Mutating a nanobody against a Nakamurella exonuclease

Target exonuclease from Nakamurella, possibly a single domain: MRADLPGARTRAEQFDQAVLDAAAEMELRWPKDIASIDFAVDDVPPVPAGPIVPHQDIVLDGGVPLTRFTPPGVDSRGRATRARIVVYRRPLELRAGDSGDLADLVAEVLAEQISAVLGGGDAG

Starting nanobody (VHH): QVQLQESGGGLVQAGDSLRLSCTTSGSIFRIRRMGWFRQAPGEEREFGASIGLGGFTKYADSVKGRFTISRDNAKNTVYLQMNSLKAEDTAVYYCAARPSYYRDPREGMDYWGQGTQVTVSS

The predicted pose of the binder on its target:
């Protein structure tokens, strides 16, 4: 990364903006819930320490995590933590193929994750 | 595997509405995207509409504004509400499903129904 280019958006910053735009769209659908969720981007999912059980907190595709939800709780130092969704950039970029489809894919996967963790009555 | 059953096709007049349904059955993990394609006589099968598990929709330009896709995830059922039908909408309509995220959500469907005929007379 070239730190001497102020104001220019990197590819990672452009992806971050796509996630923020998608989160804003999700807030229109779930206004009470989105305000309490932090959104973050990582480039790659963590290397699994063991089998990952398919769960509503992870959107898996072909064994690869695309997003992960962490419920609110308490960290190892006893401090309260907010709910958090991490979106993984590289797996989503590989699935989109083209720039035109990436923003739509991010929104679609985020909608799946949020639907799953909120348990919306008609979400499957 | 996944079996798709279409219903609701038939013969209607131009300007009428029709609602297609497609129910999935069989052993399925999750169906990420479901959709409707259509094939007119002598034509290649073309994309109509699709909807993701979280409700994200896509439409072909030729049907945008007239057709509405929806799904009921609890019933594993997808619907196509077709309004303001035209003779050009005459086709066999195929339900299709994709269990994974694909690079082009309008293509690469893994499972297909046998189709239901929609005929729009003038």

The site is largely helical. Target Glu25, Asp101, Asp104, Glu108 and Glu112 lie among Arg29, Leu105, Ala107, Val109 and Ala111, while strands contribute Leu60, Asp61 and Leu66. Numbering is sequential along each chain, and every mutation is in the binder. All structures and outcomes here come from computation, with nothing measured experimentally.

Q: In CDR2, Phe56 rests against target Ala107 and Glu108. What does Phe56Tyr do?

A: It is expected to help, and becomes the working design. Tyr56 keeps both contacts and reaches target Glu25, probably thanks to the added hydroxyl, although binder Arg103 stops packing against target Arg95.

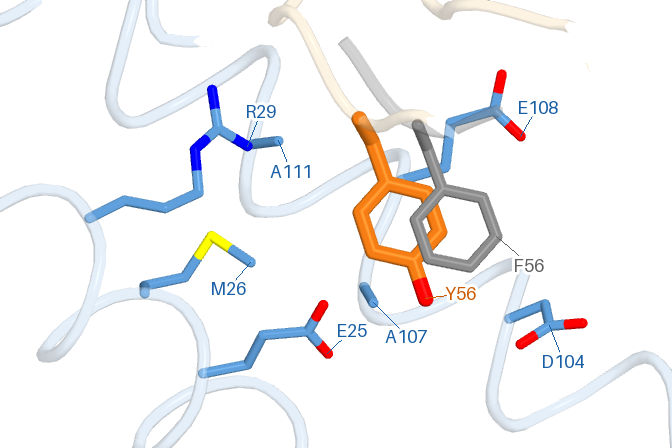
Phe56Tyr near target Glu25, Ala107 and Glu108, with the old side chain gray, the new one orange and target residues blue. Each close-up shows one of several predicted models, with close polar atoms joined by dashes; the text counts only contacts that most of the models share.

Q: Leu53 in CDR2 lies against target Glu112. How does Leu53Pro fare?

A: It ranks far worse, and no reliable binding arrangement emerges. Proline restricts the backbone and removes its amide hydrogen, so it may distort the loop.

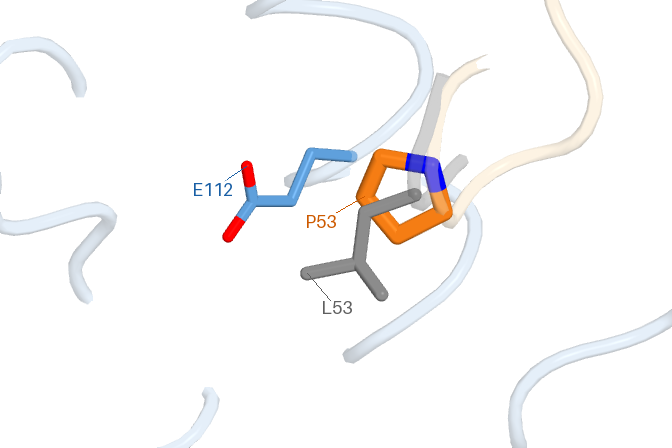
Leu53Pro overlaid on the earlier pose, beside target Glu112.

Q: In CDR2, the Gly54 backbone hydrogen-bonds to target Arg29, and Tyr56 touches target Glu25, Ala107 and Glu108. What follows from Gly54Pro + Tyr56Leu?

A: The pair is predicted to be very damaging. Pro54 keeps the hydrogen bond and meets target Glu108, Ala111 and Glu112. Leu56 touches target Glu108 and Ala111 but leaves Glu25 and Ala107. A stiffened loop or the lost ring could outweigh the new packing.

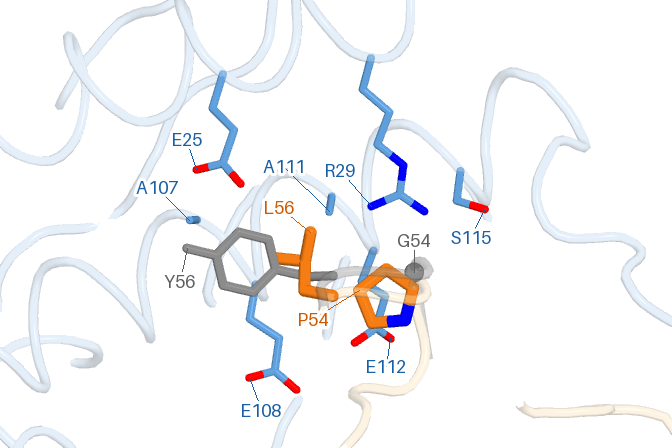
Gly54Pro + Tyr56Leu among target Glu25, Arg29, Glu108 and Ala111.

Q: Arg30 in CDR1 forms a salt bridge with target Glu112. What happens with Arg30Ser?

A: The ranking hardly moves, and Arg30 stays. Serine finds no lasting partner, so the bridge seems dispensable, perhaps because binder Arg32 also pairs with that glutamate.

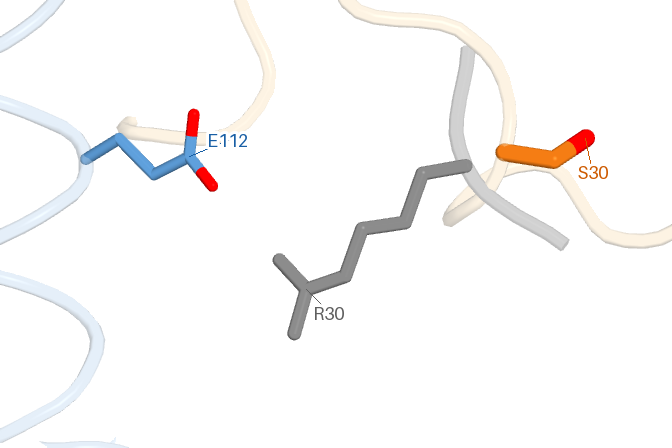
Arg30Ser beside target Glu112.

Q: What if Arg30Leu replaces that same bridge to target Glu112 with a hydrophobic side chain?

A: It is predicted to be tolerated, but is not kept. Leucine makes no consistent contact, suggesting there is no hydrophobic surface here to exploit.

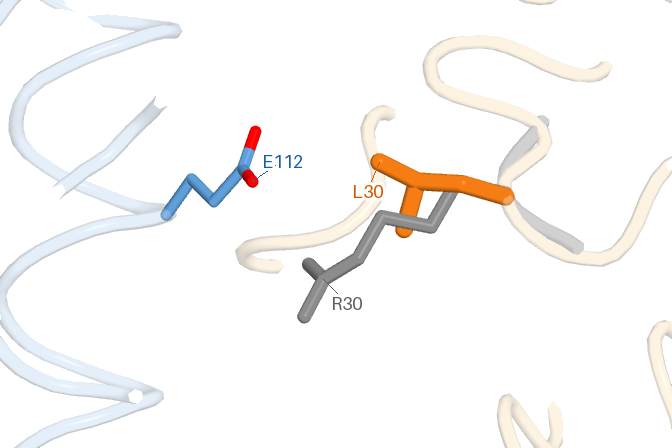
Arg30Leu beside target Glu112.

Q: Tyr56 contacts target Glu25, Ala107 and Glu108, while Tyr102 in CDR3 leans on target Leu94 and Arg95. How does Tyr56Arg + Tyr102Arg compare?

A: It ranks better, and both mutations enter the working design. Arg56 forms salt bridges with target Glu25, Asp104 and Glu108 and lies across Ala107 and Ala111. Arg102 only grazes target Arg95, and the binder's Gly54 backbone gains a hydrogen bond to target Ser115. Charge pairing at position 56 is a plausible explanation, though this variant cannot divide the credit.

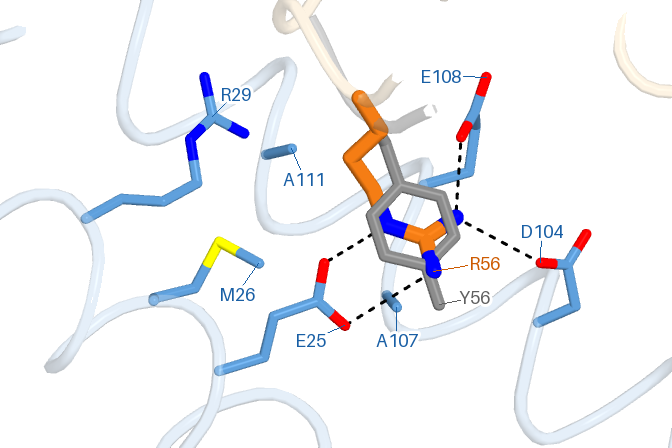
Tyr56Arg among target Glu25, Asp104 and Glu108.

Q: In CDR3, Pro99 has no regular target partner and Ser100 just brushes target Asp61. What does Pro99Glu + Ser100Gly do?

A: It makes little predicted difference and is set aside. Glu99 stays unengaged and Gly100 keeps the faint contact, so these side chains probably contribute little. Binder Arg32 loses its bridge to target Asp61 without an evident net cost.

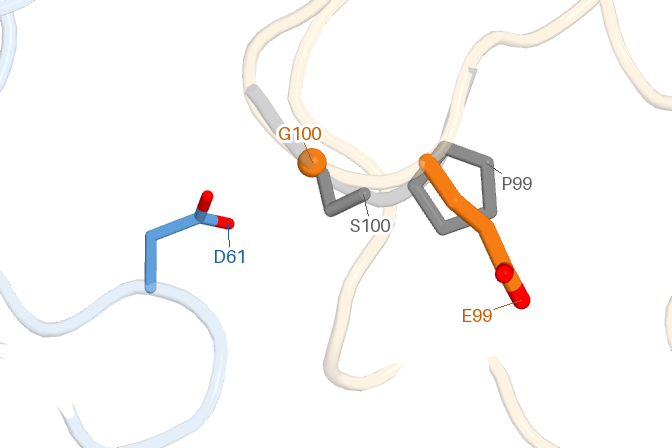
Pro99Glu + Ser100Gly near target Asp61.

Q: The binder's own Asp104, in CDR3, sits near the similarly charged target Asp101. What comes of Asp104Thr?

A: It ranks about level with the working design, which stays unchanged. Threonine removes the like-charge pairing but forms no stable contact, suggesting that any repulsion is mild.

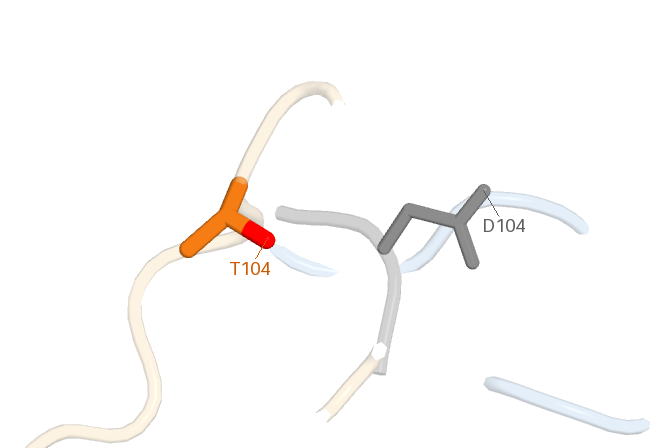
Binder Asp104Thr, with the old binder overlaid on the new pose and no target residue near enough to draw.

Q: Tyr101 in CDR3 nestles against target Asp61, Leu66, Leu105, Glu108 and Val109. It hydrogen-bonds to target Glu112 and, through its backbone, to Asp61. How does Tyr101Asn fare?

A: It is expected to hurt badly, and the binder can no longer be placed with confidence. Asparagine is probably too small and polar to cover the hydrophobic patch under the ring.

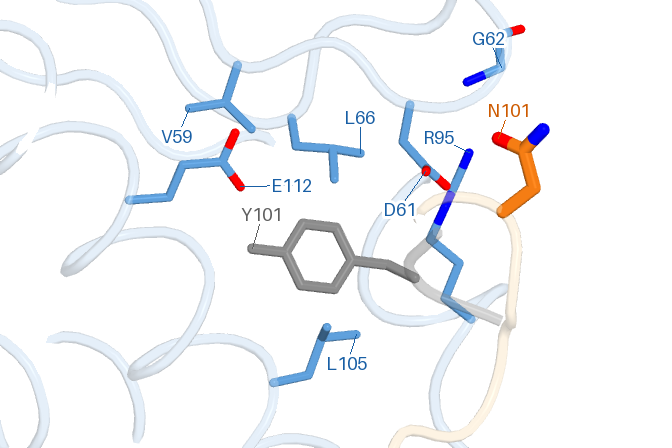
Tyr101Asn overlaid on the earlier pose, near target Asp61, Leu66, Leu105 and Glu112.

Q: Arg56 pairs with target Glu25, Asp104 and Glu108. What is the effect of Arg56Asn?

A: The variant ranks far worse. The binder shifts, and Asn56 hydrogen-bonds to target Arg29 and the Ala107 backbone. These bonds apparently cannot replace the lost salt bridges and the link from binder Gly54 to target Ser115.

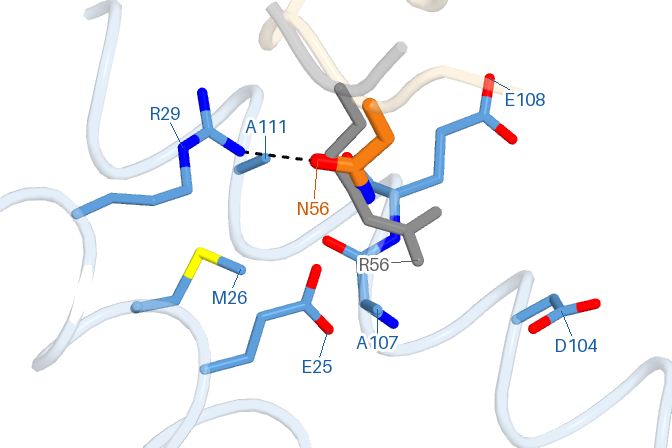
Arg56Asn among target Glu25, Arg29, Ala107 and Glu108.

Q: Arg30 still bridges to target Glu112. What does an aromatic ring, in Arg30Tyr, change?

A: The ranking is essentially the same, so arginine remains. Tyr30 merely skims target Pro54, which fits a peripheral role for this position.

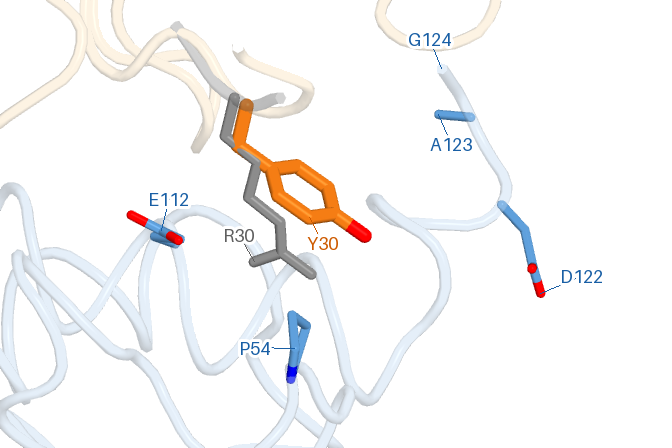
Arg30Tyr near target Pro54 and Glu112.

Q: Arg32 in CDR1 bridges target Asp61 and Glu112 and hydrogen-bonds to the target Leu60 backbone. Binder Asp104 lies near target Asp101. What about Arg32Val + Asp104Ala?

A: Together they are predicted to be severely damaging. Val32 scarcely reaches target Glu108, and Ala104 has no steady partner. The binder moves, separating its Gly54 from target Ser115 and its Arg56 from target Ala111. Since threonine is tolerated at binder position 104, losing Arg32 is the likelier cause, though it is not tested alone.

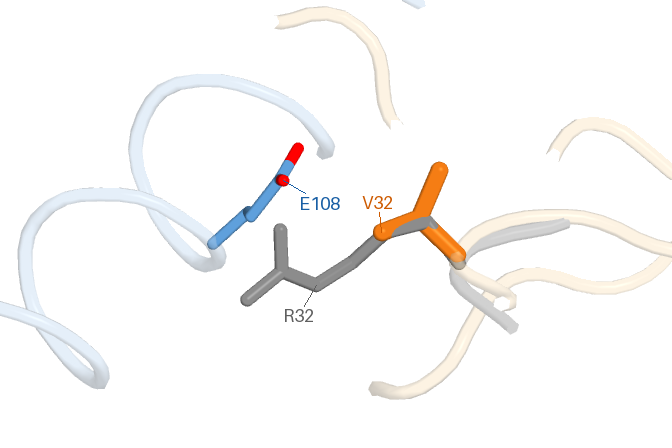
Arg32Val near target Glu108, with the old binder overlaid on the new pose.

Q: Tyr101 covers target Leu66, Leu105 and Val109, flanked by acidic Asp61, Glu108 and Glu112. How does Tyr101Arg do?

A: It ranks much worse and yields no dependable pose. Despite the surrounding acids, this spot seems to need a ring against its hydrophobic residues, which neither arginine nor asparagine supplies.

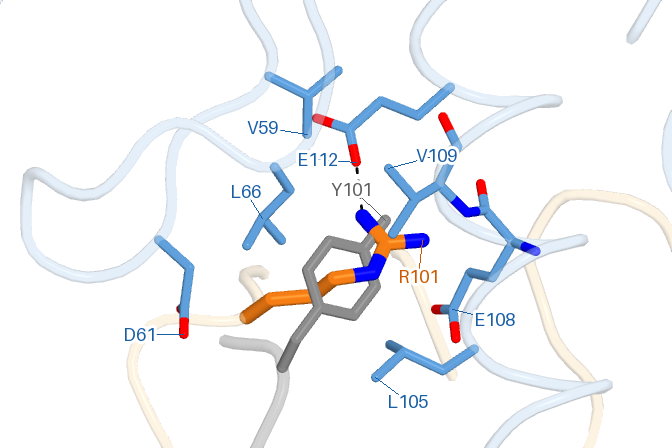
Tyr101Arg among target Asp61, Leu66, Leu105, Val109 and Glu112.

Q: Arg32 engages target Leu60, Asp61 and Glu112, while Gly52 in CDR2 lightly contacts target Glu108. What results from Arg32Tyr + Gly52Leu?

A: This pair is expected to hurt greatly. No trustworthy pose is found, so contacts cannot explain the result. Lost charge at position 32, crowding at 52, or both could be responsible.

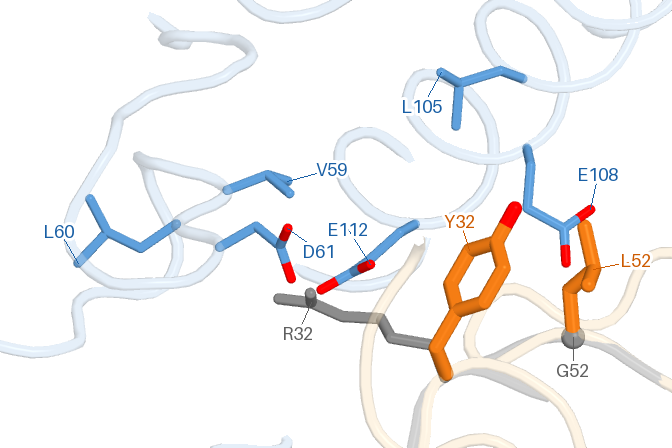
Arg32Tyr + Gly52Leu overlaid on the earlier pose, near target Leu60, Asp61, Glu108 and Glu112.

Q: Gly52 only just reaches target Glu108. What does Gly52Asp do on its own?

A: It ranks worse. Asp52 presses a negative charge against target Glu108, which trades its salt bridge with binder Arg56 for one with binder Arg98. Binder Arg103 gains a backbone hydrogen bond with target Arg95, but binder Gly54 loses its bond to target Ser115. Repulsion and added bulk probably unsettle the local network.

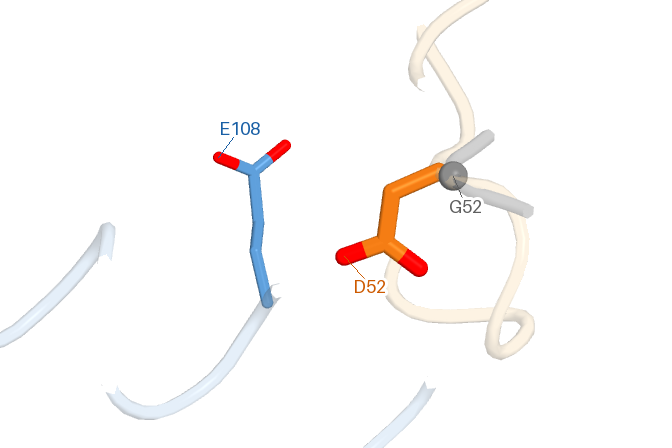
Gly52Asp beside target Glu108.

Q: Arg56 bridges target Glu25, Asp104 and Glu108 and rests on Ala107 and Ala111. What happens with Arg56Lys, which keeps the charge?

A: It is predicted to be strongly damaging. Lys56 retains only the bridge to target Glu25 and the contact with Ala107. Charge alone seems insufficient, as arginine's broad guanidinium group can span several carboxylates more readily than lysine's compact amino group.

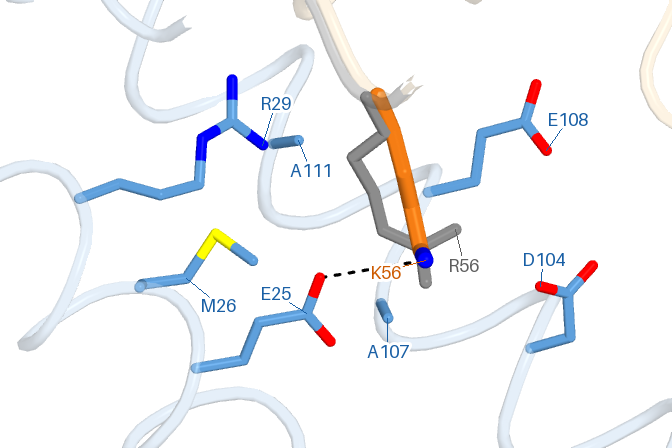
Arg56Lys among target Glu25, Asp104, Ala107 and Glu108.

The best design carries Phe56Arg + Tyr102Arg relative to the start. It ranks far better than the starting nanobody, and its interface is predicted with moderate confidence.

Final sequence: QVQLQESGGGLVQAGDSLRLSCTTSGSIFRIRRMGWFRQAPGEEREFGASIGLGGRTKYADSVKGRFTISRDNAKNTVYLQMNSLKAEDTAVYYCAARPSYRRDPREGMDYWGQGTQVTVSS

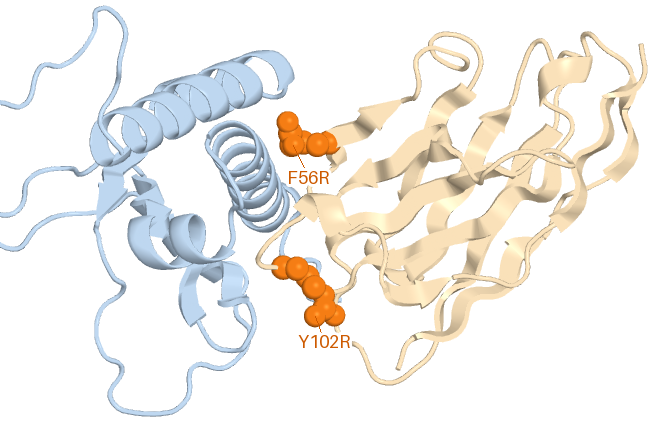
The final complex, with the target pale blue, the binder pale orange and side chains that differ from the start as orange spheres.

The predictions favor a binder that meets this acidic surface with well-placed arginines and covers its hydrophobic patch with a ring. The clearest preferences are Arg56, reaching target Glu25, Asp104 and Glu108, and Tyr101, lying over target Leu66, Leu105 and Val109. Binder Arg32 probably matters too, although it is only changed in pairs. Binder Arg33, Lys58 and Arg106 supply further modelled salt bridges whose importance is untested, and the separate value of Arg102 is unknown.

Binder positions 30, 99, 100 and 104 accept some substitutions without predicted gain. In CDR2, the predictions favor keeping Gly52, Leu53 and, less certainly, Gly54. They argue against an acid at 52, proline at 53, lysine or asparagine at 56, and a small polar or positively charged replacement for Tyr101.